The surface that this nanobody covered on the bacterial Death on curing protein was a largely hydrophobic patch of helical side chains, bordered by loops that offered exposed backbone and acidic groups. Every structure and every change in binding described here was computed from predicted interfaces, and none was measured.

The target sequence: MQIPYFLDLEQVLRLHGSLIENYGGLAGVRDMGLLQSAIAAPQAAYEGQFLYNDIFEMAAAYLYHLVQNHAFLDGNKRIGAASAIVFLAINDIQIQNDEEGLVEITLGVAKGQIGKTEIAKFLRSNVIDPMP

The starting nanobody: EVQLLESGGGLVQPGGSLRLSCAASGFTFSDYKMSWVRQAPGKGPEWVSGILPRVPVSYYADSVKGRFTISRDNSKNTLYLQMNSLRAEDTAVYYCARHLMGSRKPRSDNYYRGQGTLVTVSS

Folding the sequences together gives this model.
């Protein structure tokens, strides 16, 4: 697997700010350590090898950990979902616009009912061809 | 037809600044991920920076991070690259590129590019 472009703290903060502007809620970070941990998880490595072998598992890790760590005051579900989609996009992978499915998956993660494997399966099944 | 026209290149001293522009036509500019790619004499293409459509996310090659800023103006169908703290190794032809998105693997024709604009960084 080629080394993907990963999201950093600044990019996630900008994306979160945009989501708060568009959808409402309180701006701000509740726990910076938990935020940094969530952002680091998809690129976790041991002895120079990524723990995730699949870019969709890495995307799923963004969604899962941002939702579960609850590091923002508001918009944790939205930033989790958006970060997964944006991570794939900066790596040239476009996901079908299925807002209802993405909301359902994200709510399931927040309730502790859905894990990274199911998120990755959802993302993988929604890949579309590039626009002409 | 897709058209991308780069401008703003020229000769600049090390440490100087330059702003490149790219006028886009023939497609819905605001829907596409855009990039700058450069090619130094005798070398292969090197991706420089990219910017996503409709969300405020841009990203950079390590070699230019902190010195270059990509931006876009969707109302003018124009992509920009602000280049600061220029170095001799930044000398290249700079191309504006429109990416194709989708599938797990990029296609072999994964971008369209213009004719480029030459940037020379020299004392």

In the starting model, CDR2 lay across the helices, with binder Leu52, Val55, Pro56 and Val57 covering target Leu15, Ser18, Val86, Ala89 and Ile90. Binder Trp47 and Tyr59 both met target Tyr5. From CDR1, Lys33 formed a salt bridge with target Asp92 and hydrogen-bonded to the backbone of Ala89 and Ile90, while CDR3 reached toward the target's C-terminal tail.

In the first step, the Y59G/S103E change badly hurt predicted binding. Binder Tyr59 had rested against target Tyr5 and Ile90 and hydrogen-bonded to the Ile90 backbone, while Ser103 in CDR3 had paired its main chain with target Ile128. The variant could not be placed reliably. Glycine removed a whole ring and glutamate brought negative charge near an acidic region, so either edit could have been responsible.

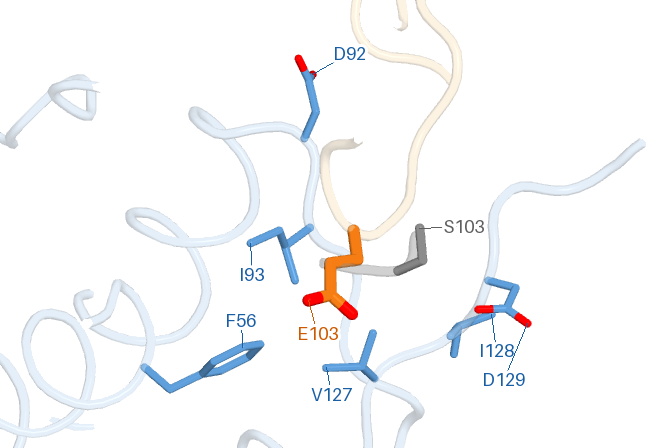
The S103E edit near target Asp92, Ile128 and Asp129, with the old side chain gray, the new one orange and target residues blue. Throughout, dashed lines are the polar contacts of just the one model drawn; the description keeps to bonds found in a majority of the models.

After S103R/P106Q, the predicted affinity for the target was about the same. Binder Arg103 exchanged the backbone bond to target Ile128 for a salt bridge with Asp129, and binder Leu100 came off target Pro130. Neither residue at binder position 106 made a lasting contact. Gains and losses may have cancelled, and the starting design remained the parent sequence.

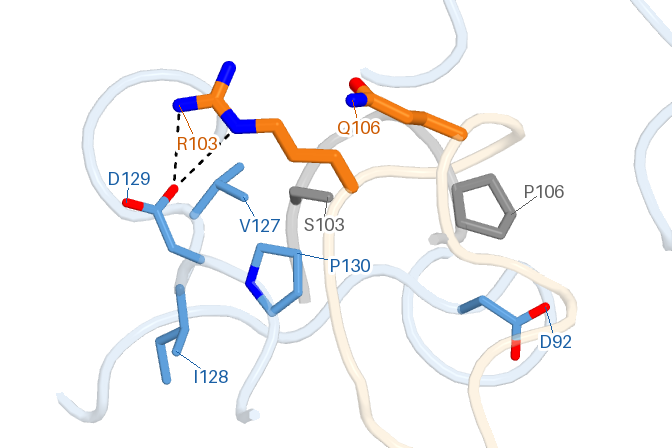
The S103R/P106Q edits with target Asp92 and Val127 through Pro130.

The K105E/S108H variant gained a great deal of predicted affinity and became the parent sequence. Neither original CDR3 residue had held on to the target. Now His108 lay against target Tyr5 and Asn91 and hydrogen-bonded to the Ile3 backbone, whereas Glu105 only grazed target Asn91 and Ile93. The rest of the loop engaged too: binder His99 and Ser103 met target Asp92, and binder Pro106 reached target Met1, although binder Leu100 left target Pro130. An imidazole, being flat and polar, suits an aromatic neighbour with free backbone beside it, but the glutamate may also have helped by reshaping the loop.

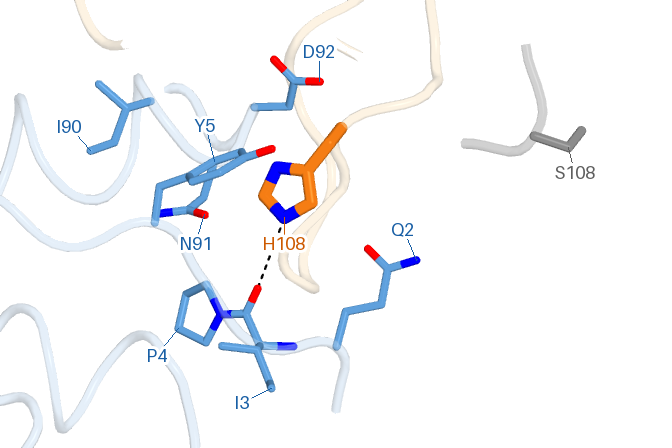
The S108H edit beside target Ile3, Tyr5 and Asn91, with the old binder superposed on the new pose.

The M101E/H108N change sharply weakened modelled binding. Binder Met101 had fitted against target Ala89, Asp92 and Gln94, and neither Glu101 nor Asn108 kept a stable contact. The nanobody shifted, separating its His99 from target Asp92 and its Lys33 from the target Ile90 backbone. A carboxylate next to Asp92 was probably repelled, though losing the histidine ring could have mattered as much.

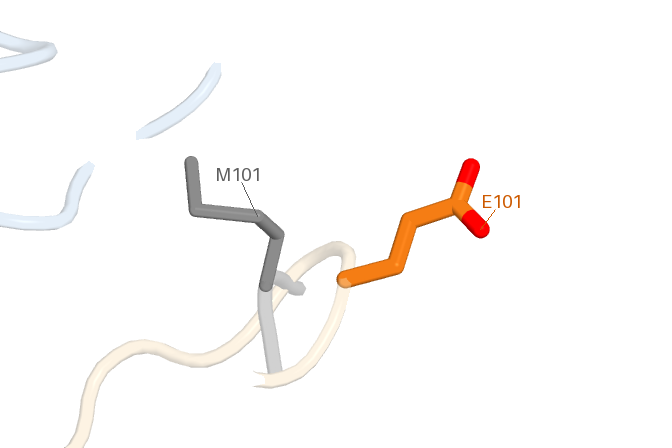
The M101E edit, with the old binder superposed on the new pose and no target residue near enough to draw.

After K33R/P106L, the computed affinity was far lower. Binder Arg33 kept the salt bridge to target Asp92 but lost both of the lysine's backbone hydrogen bonds. Binder Pro106 had nestled among target Met1, Pro4, Ile55 and Asn91, and leucine held none of them. The pose moved, costing binder Tyr59 and His99 their hydrogen bonds. Preserving charge and hydrophobicity was apparently not enough when the shapes changed.

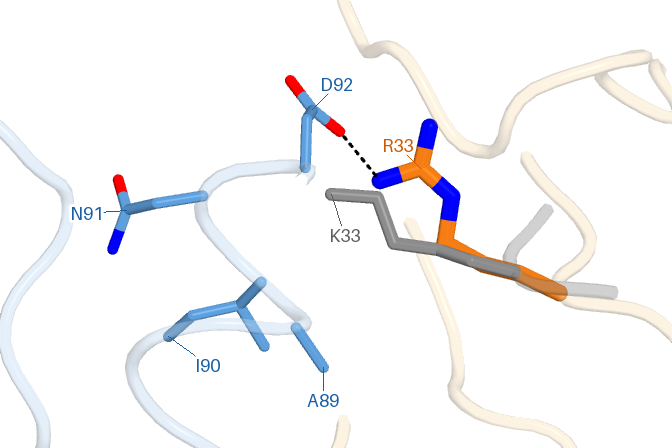
The K33R edit with target Ala89, Ile90, Asn91 and Asp92.

The L100Y/H108N variant lost much of its predicted affinity. Binder position 100 stayed peripheral, with leucine brushing target Met131 and tyrosine brushing Asp92 as well. Binder Asn108 made a backbone hydrogen bond with target Asp92, but gave up the histidine's contacts with Ile3, Tyr5 and Asn91. Two large losses now shared H108N, which suggested that the ring mattered, although that edit was never made alone.

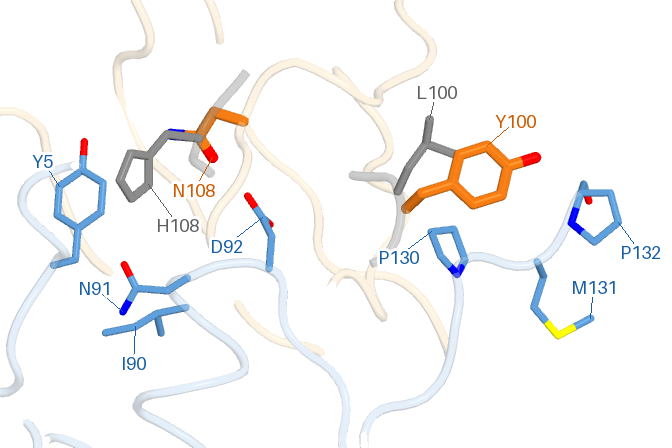
The L100Y/H108N edits with target Tyr5, Asn91, Asp92 and Met131.

The L100F/S103L change hurt predicted binding. Binder Phe100 only skimmed target Asp92, while Leu103 kept the serine's main-chain bond to that aspartate and added some packing against it. Binder His108 picked up target Gln2, but hydrogen bonds from binder Lys33 to target Ala89 and from binder Arg107 to target Asn91 disappeared. Crowding an acidic loop with nonpolar bulk may have disturbed its polar network.

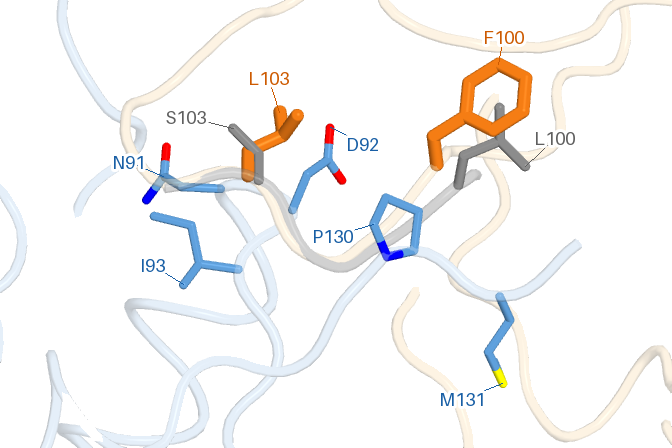
The L100F/S103L edits with target Asn91, Asp92, Pro130 and Met131.

After Y59F/Y112D, the modelled affinity was much lower. Binder Phe59 still sat against target Tyr5 and Ile90, but had no hydroxyl to offer the Ile90 backbone. In CDR3, Asp112 lost the tyrosine's light touch on target Pro132. Binder Lys33, Val55 and His99 each dropped an interaction, though His108 again reached target Gln2. The missing hydroxyl was a plausible cause, but its effect could not be separated from that of the new charge.

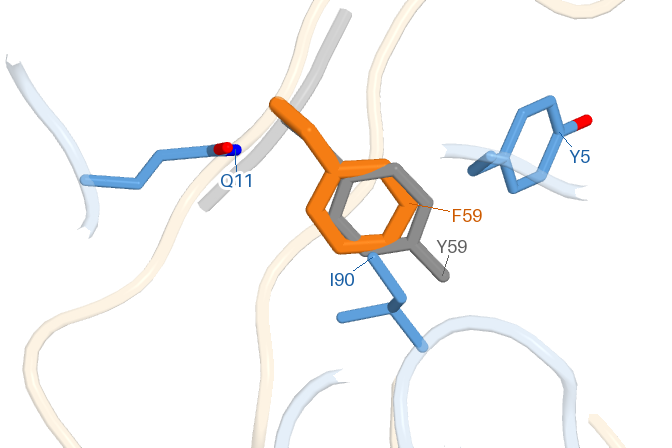
The Y59F edit with target Tyr5, Gln11 and Ile90.

The P56K/M101R variant suffered a large loss of predicted affinity. Binder Pro56 had leaned on target Arg14 and Ser18, and binder Met101 on target Ala89, Asp92 and Gln94. No dependable pose emerged, so there were no new contacts to interpret. Lysine would have put a like charge beside target Arg14, and arginine may have fitted poorly where methionine had lain.

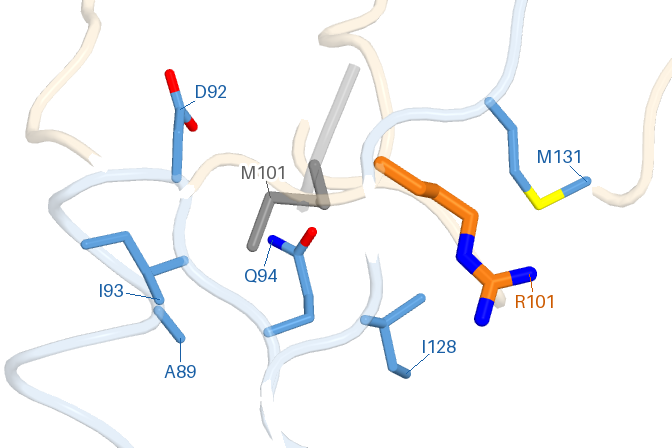
The M101R edit with target Ala89, Asp92 and Gln94.

The K33Y/H108Y change severely hurt computed binding. Again the model settled on no convincing arrangement. Tyrosine at binder position 33 could not reproduce an ammonium group that served target Asp92 and two backbone carbonyls at once. At position 108 it preserved a ring, though perhaps one too large for the space by target Tyr5 and Asn91.

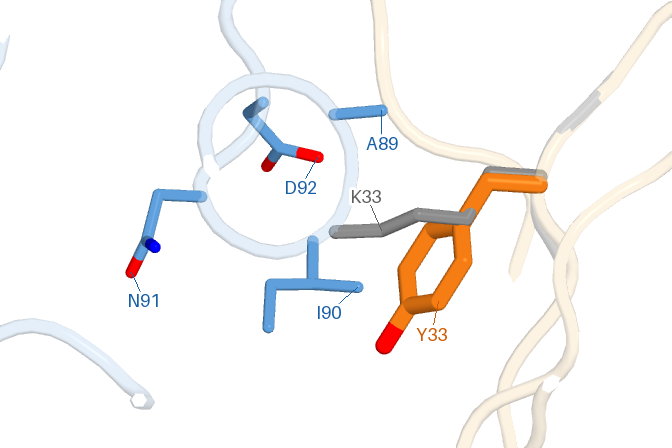
The K33Y edit near target Ala89, Ile90 and Asp92, with the variant superposed on the earlier design's pose.

After L100Y/Y112W, the expected affinity was lower. Binder Tyr100 traded a glancing contact with target Met131 for one with Asp92, and binder Trp112 lost touch with target Pro132. Binder Pro56 even gained a backbone hydrogen bond with target Arg14. These small differences did not really explain the decline, but neither larger ring found a surface to settle on.

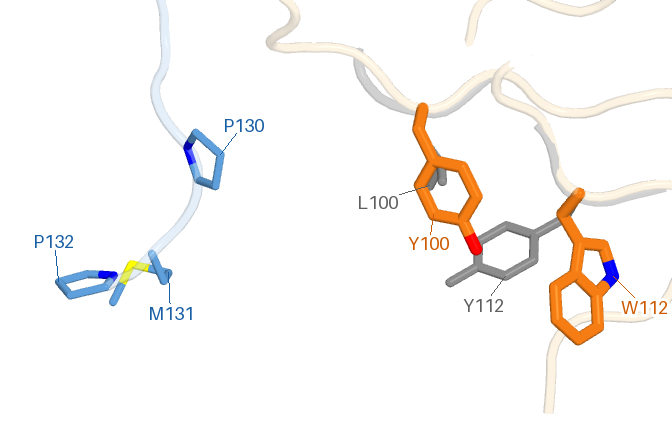
The L100Y/Y112W edits with target Pro130, Met131 and Pro132.

The V57I/S58E variant gained predicted affinity, and both edits joined K105E/S108H in the parent sequence. In CDR2, Ile57 kept the valine's contact with target Val86 and extended to Gln11. Binder Glu58 retained the backbone hydrogen bond with target Gln11 and added a salt bridge to Arg14. Each edit thus added an interaction on the helix while preserving the old one, and either or both could have supplied the gain.

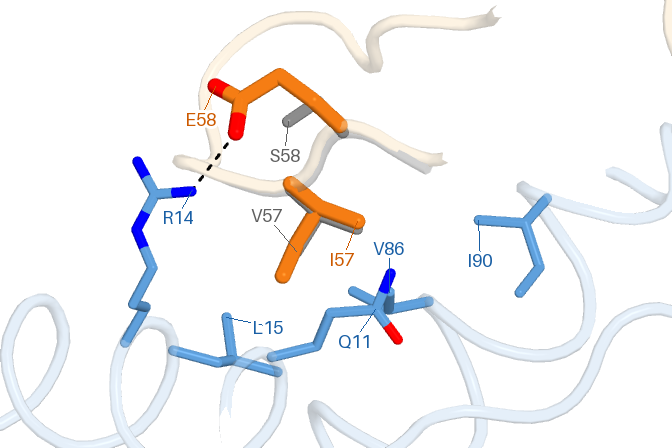
The V57I/S58E edits with target Gln11, Arg14 and Val86.

The S103Y/Y112T change weakened modelled binding. Binder Tyr103 lay against target Pro130, but without the serine's main-chain bond to Asp92. In the parent sequence, Tyr112 now hydrogen-bonded to the backbone of target Pro132, and the shorter threonine made no stable contact. The new packing seemingly did not repay two lost hydrogen bonds.

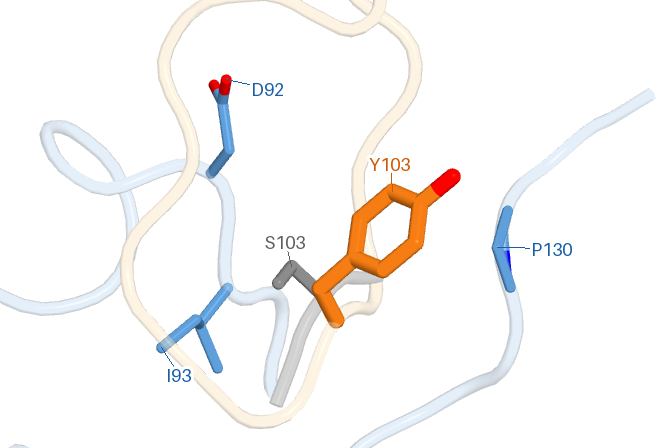
The S103Y edit with target Asp92, Ile93 and Pro130.

After K33R/P56E, the predicted affinity fell steeply. The variant had no trustworthy pose, whereas binder Lys33 had gripped target Ala89, Ile90 and Asp92, and binder Pro56 had met target Arg14 and Ser18. Glutamate might have seemed a natural partner for that arginine, but proline's rigidity may have been holding CDR2 in shape. K33R, present in an earlier large loss, was equally suspect.

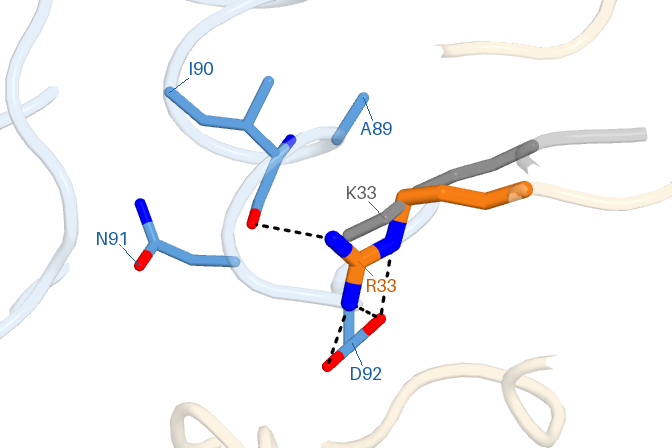
The K33R edit beside target residues Ala89 through Asp92.

The H99Y/M101P variant lost heavily in computed affinity. Binder Tyr99 did not replace the histidine's hydrogen bond and packing with target Asp92, and binder Pro101 left the methionine's site for target Pro130. In the altered pose, binder Arg104 found target Gln2, Tyr5 and Asp92, but binder Lys33 and Tyr59 lost their bonds to the target backbone. Those central bonds were probably worth more than the new contacts.

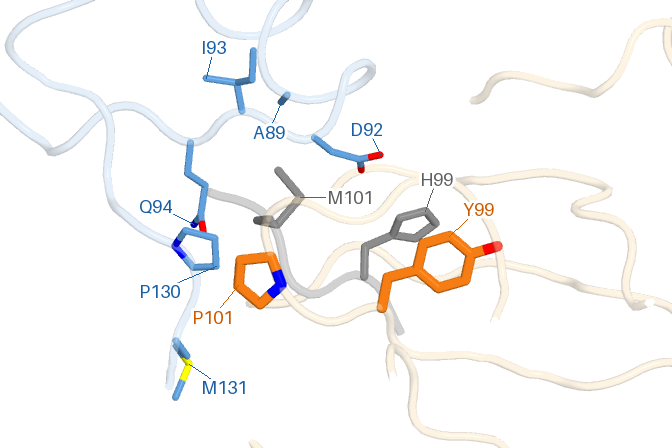
The H99Y/M101P edits with target Ala89, Asp92, Gln94 and Pro130.

The P56E/E58T change greatly hurt predicted binding. Binder Glu56 only brushed target Arg14, losing the proline's packing and backbone bond. Binder Thr58 kept the bond with target Gln11 but could not form the salt bridge, and binder Val55 lifted off target Leu15. Moving the negative charge two positions along CDR2 therefore did not preserve the pairing with Arg14, presumably for reasons of geometry.

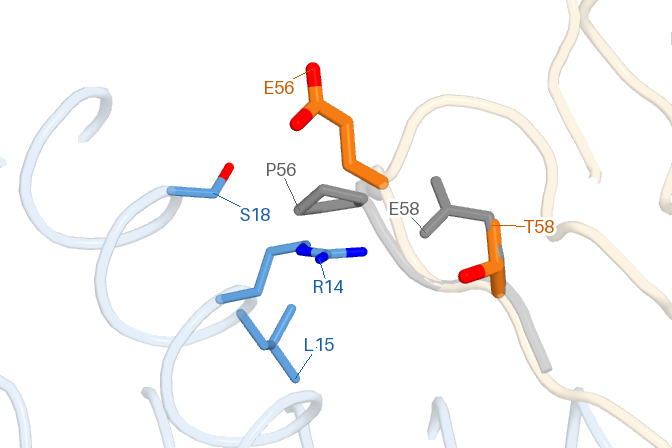
The P56E/E58T edits with target Arg14, Leu15 and Ser18.

The best design overall carried V57I/S58E/K105E/S108H. It was predicted to bind far better than the starting nanobody, and its interface was modelled with confidence.

Its sequence: EVQLLESGGGLVQPGGSLRLSCAASGFTFSDYKMSWVRQAPGKGPEWVSGILPRVPIEYYADSVKGRFTISRDNSKNTLYLQMNSLRAEDTAVYYCARHLMGSREPRHDNYYRGQGTLVTVSS

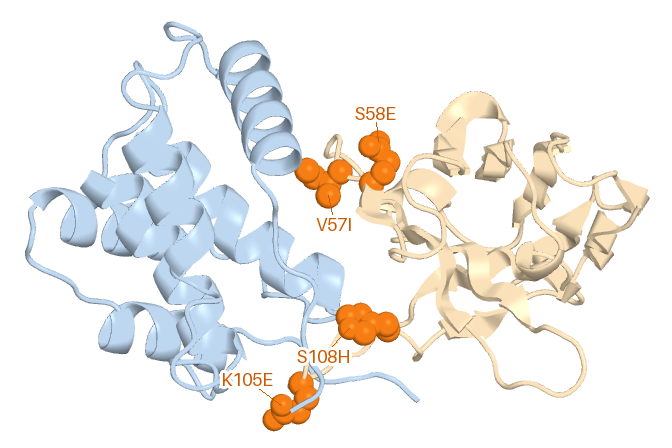
The whole final complex, with the target pale blue, the binder pale orange and the side chains that differ from the start as orange spheres.

Taken together, the predictions favored a binder centred on target Ala89 through Asp92, where a helix ended in an acidic loop. On the binder, that meant lysine at 33 for charge and hydrogen bonds, tyrosine at 59 for its ring and hydroxyl, histidine at 99, flexible and uncharged methionine at 101, and main-chain pairing from Gly102 and Ser103. Along the helices, they favored nonpolar residues at binder positions 52, 55 and 57, proline at 56, and glutamate at 58 facing target Arg14. Near the target's N-terminus, they favored binder Trp47, Pro106 and His108, the histidine having arrived together with Glu105. Because the edits came in pairs, these individual preferences remained inferences. The predictions disfavored variants with charge at 56 or 101, aromatic bulk at 100, or replacements for Tyr112, and even those with conservative-looking edits, such as K33R and Y59F, that gave up hydrogen bonds to the target's backbone.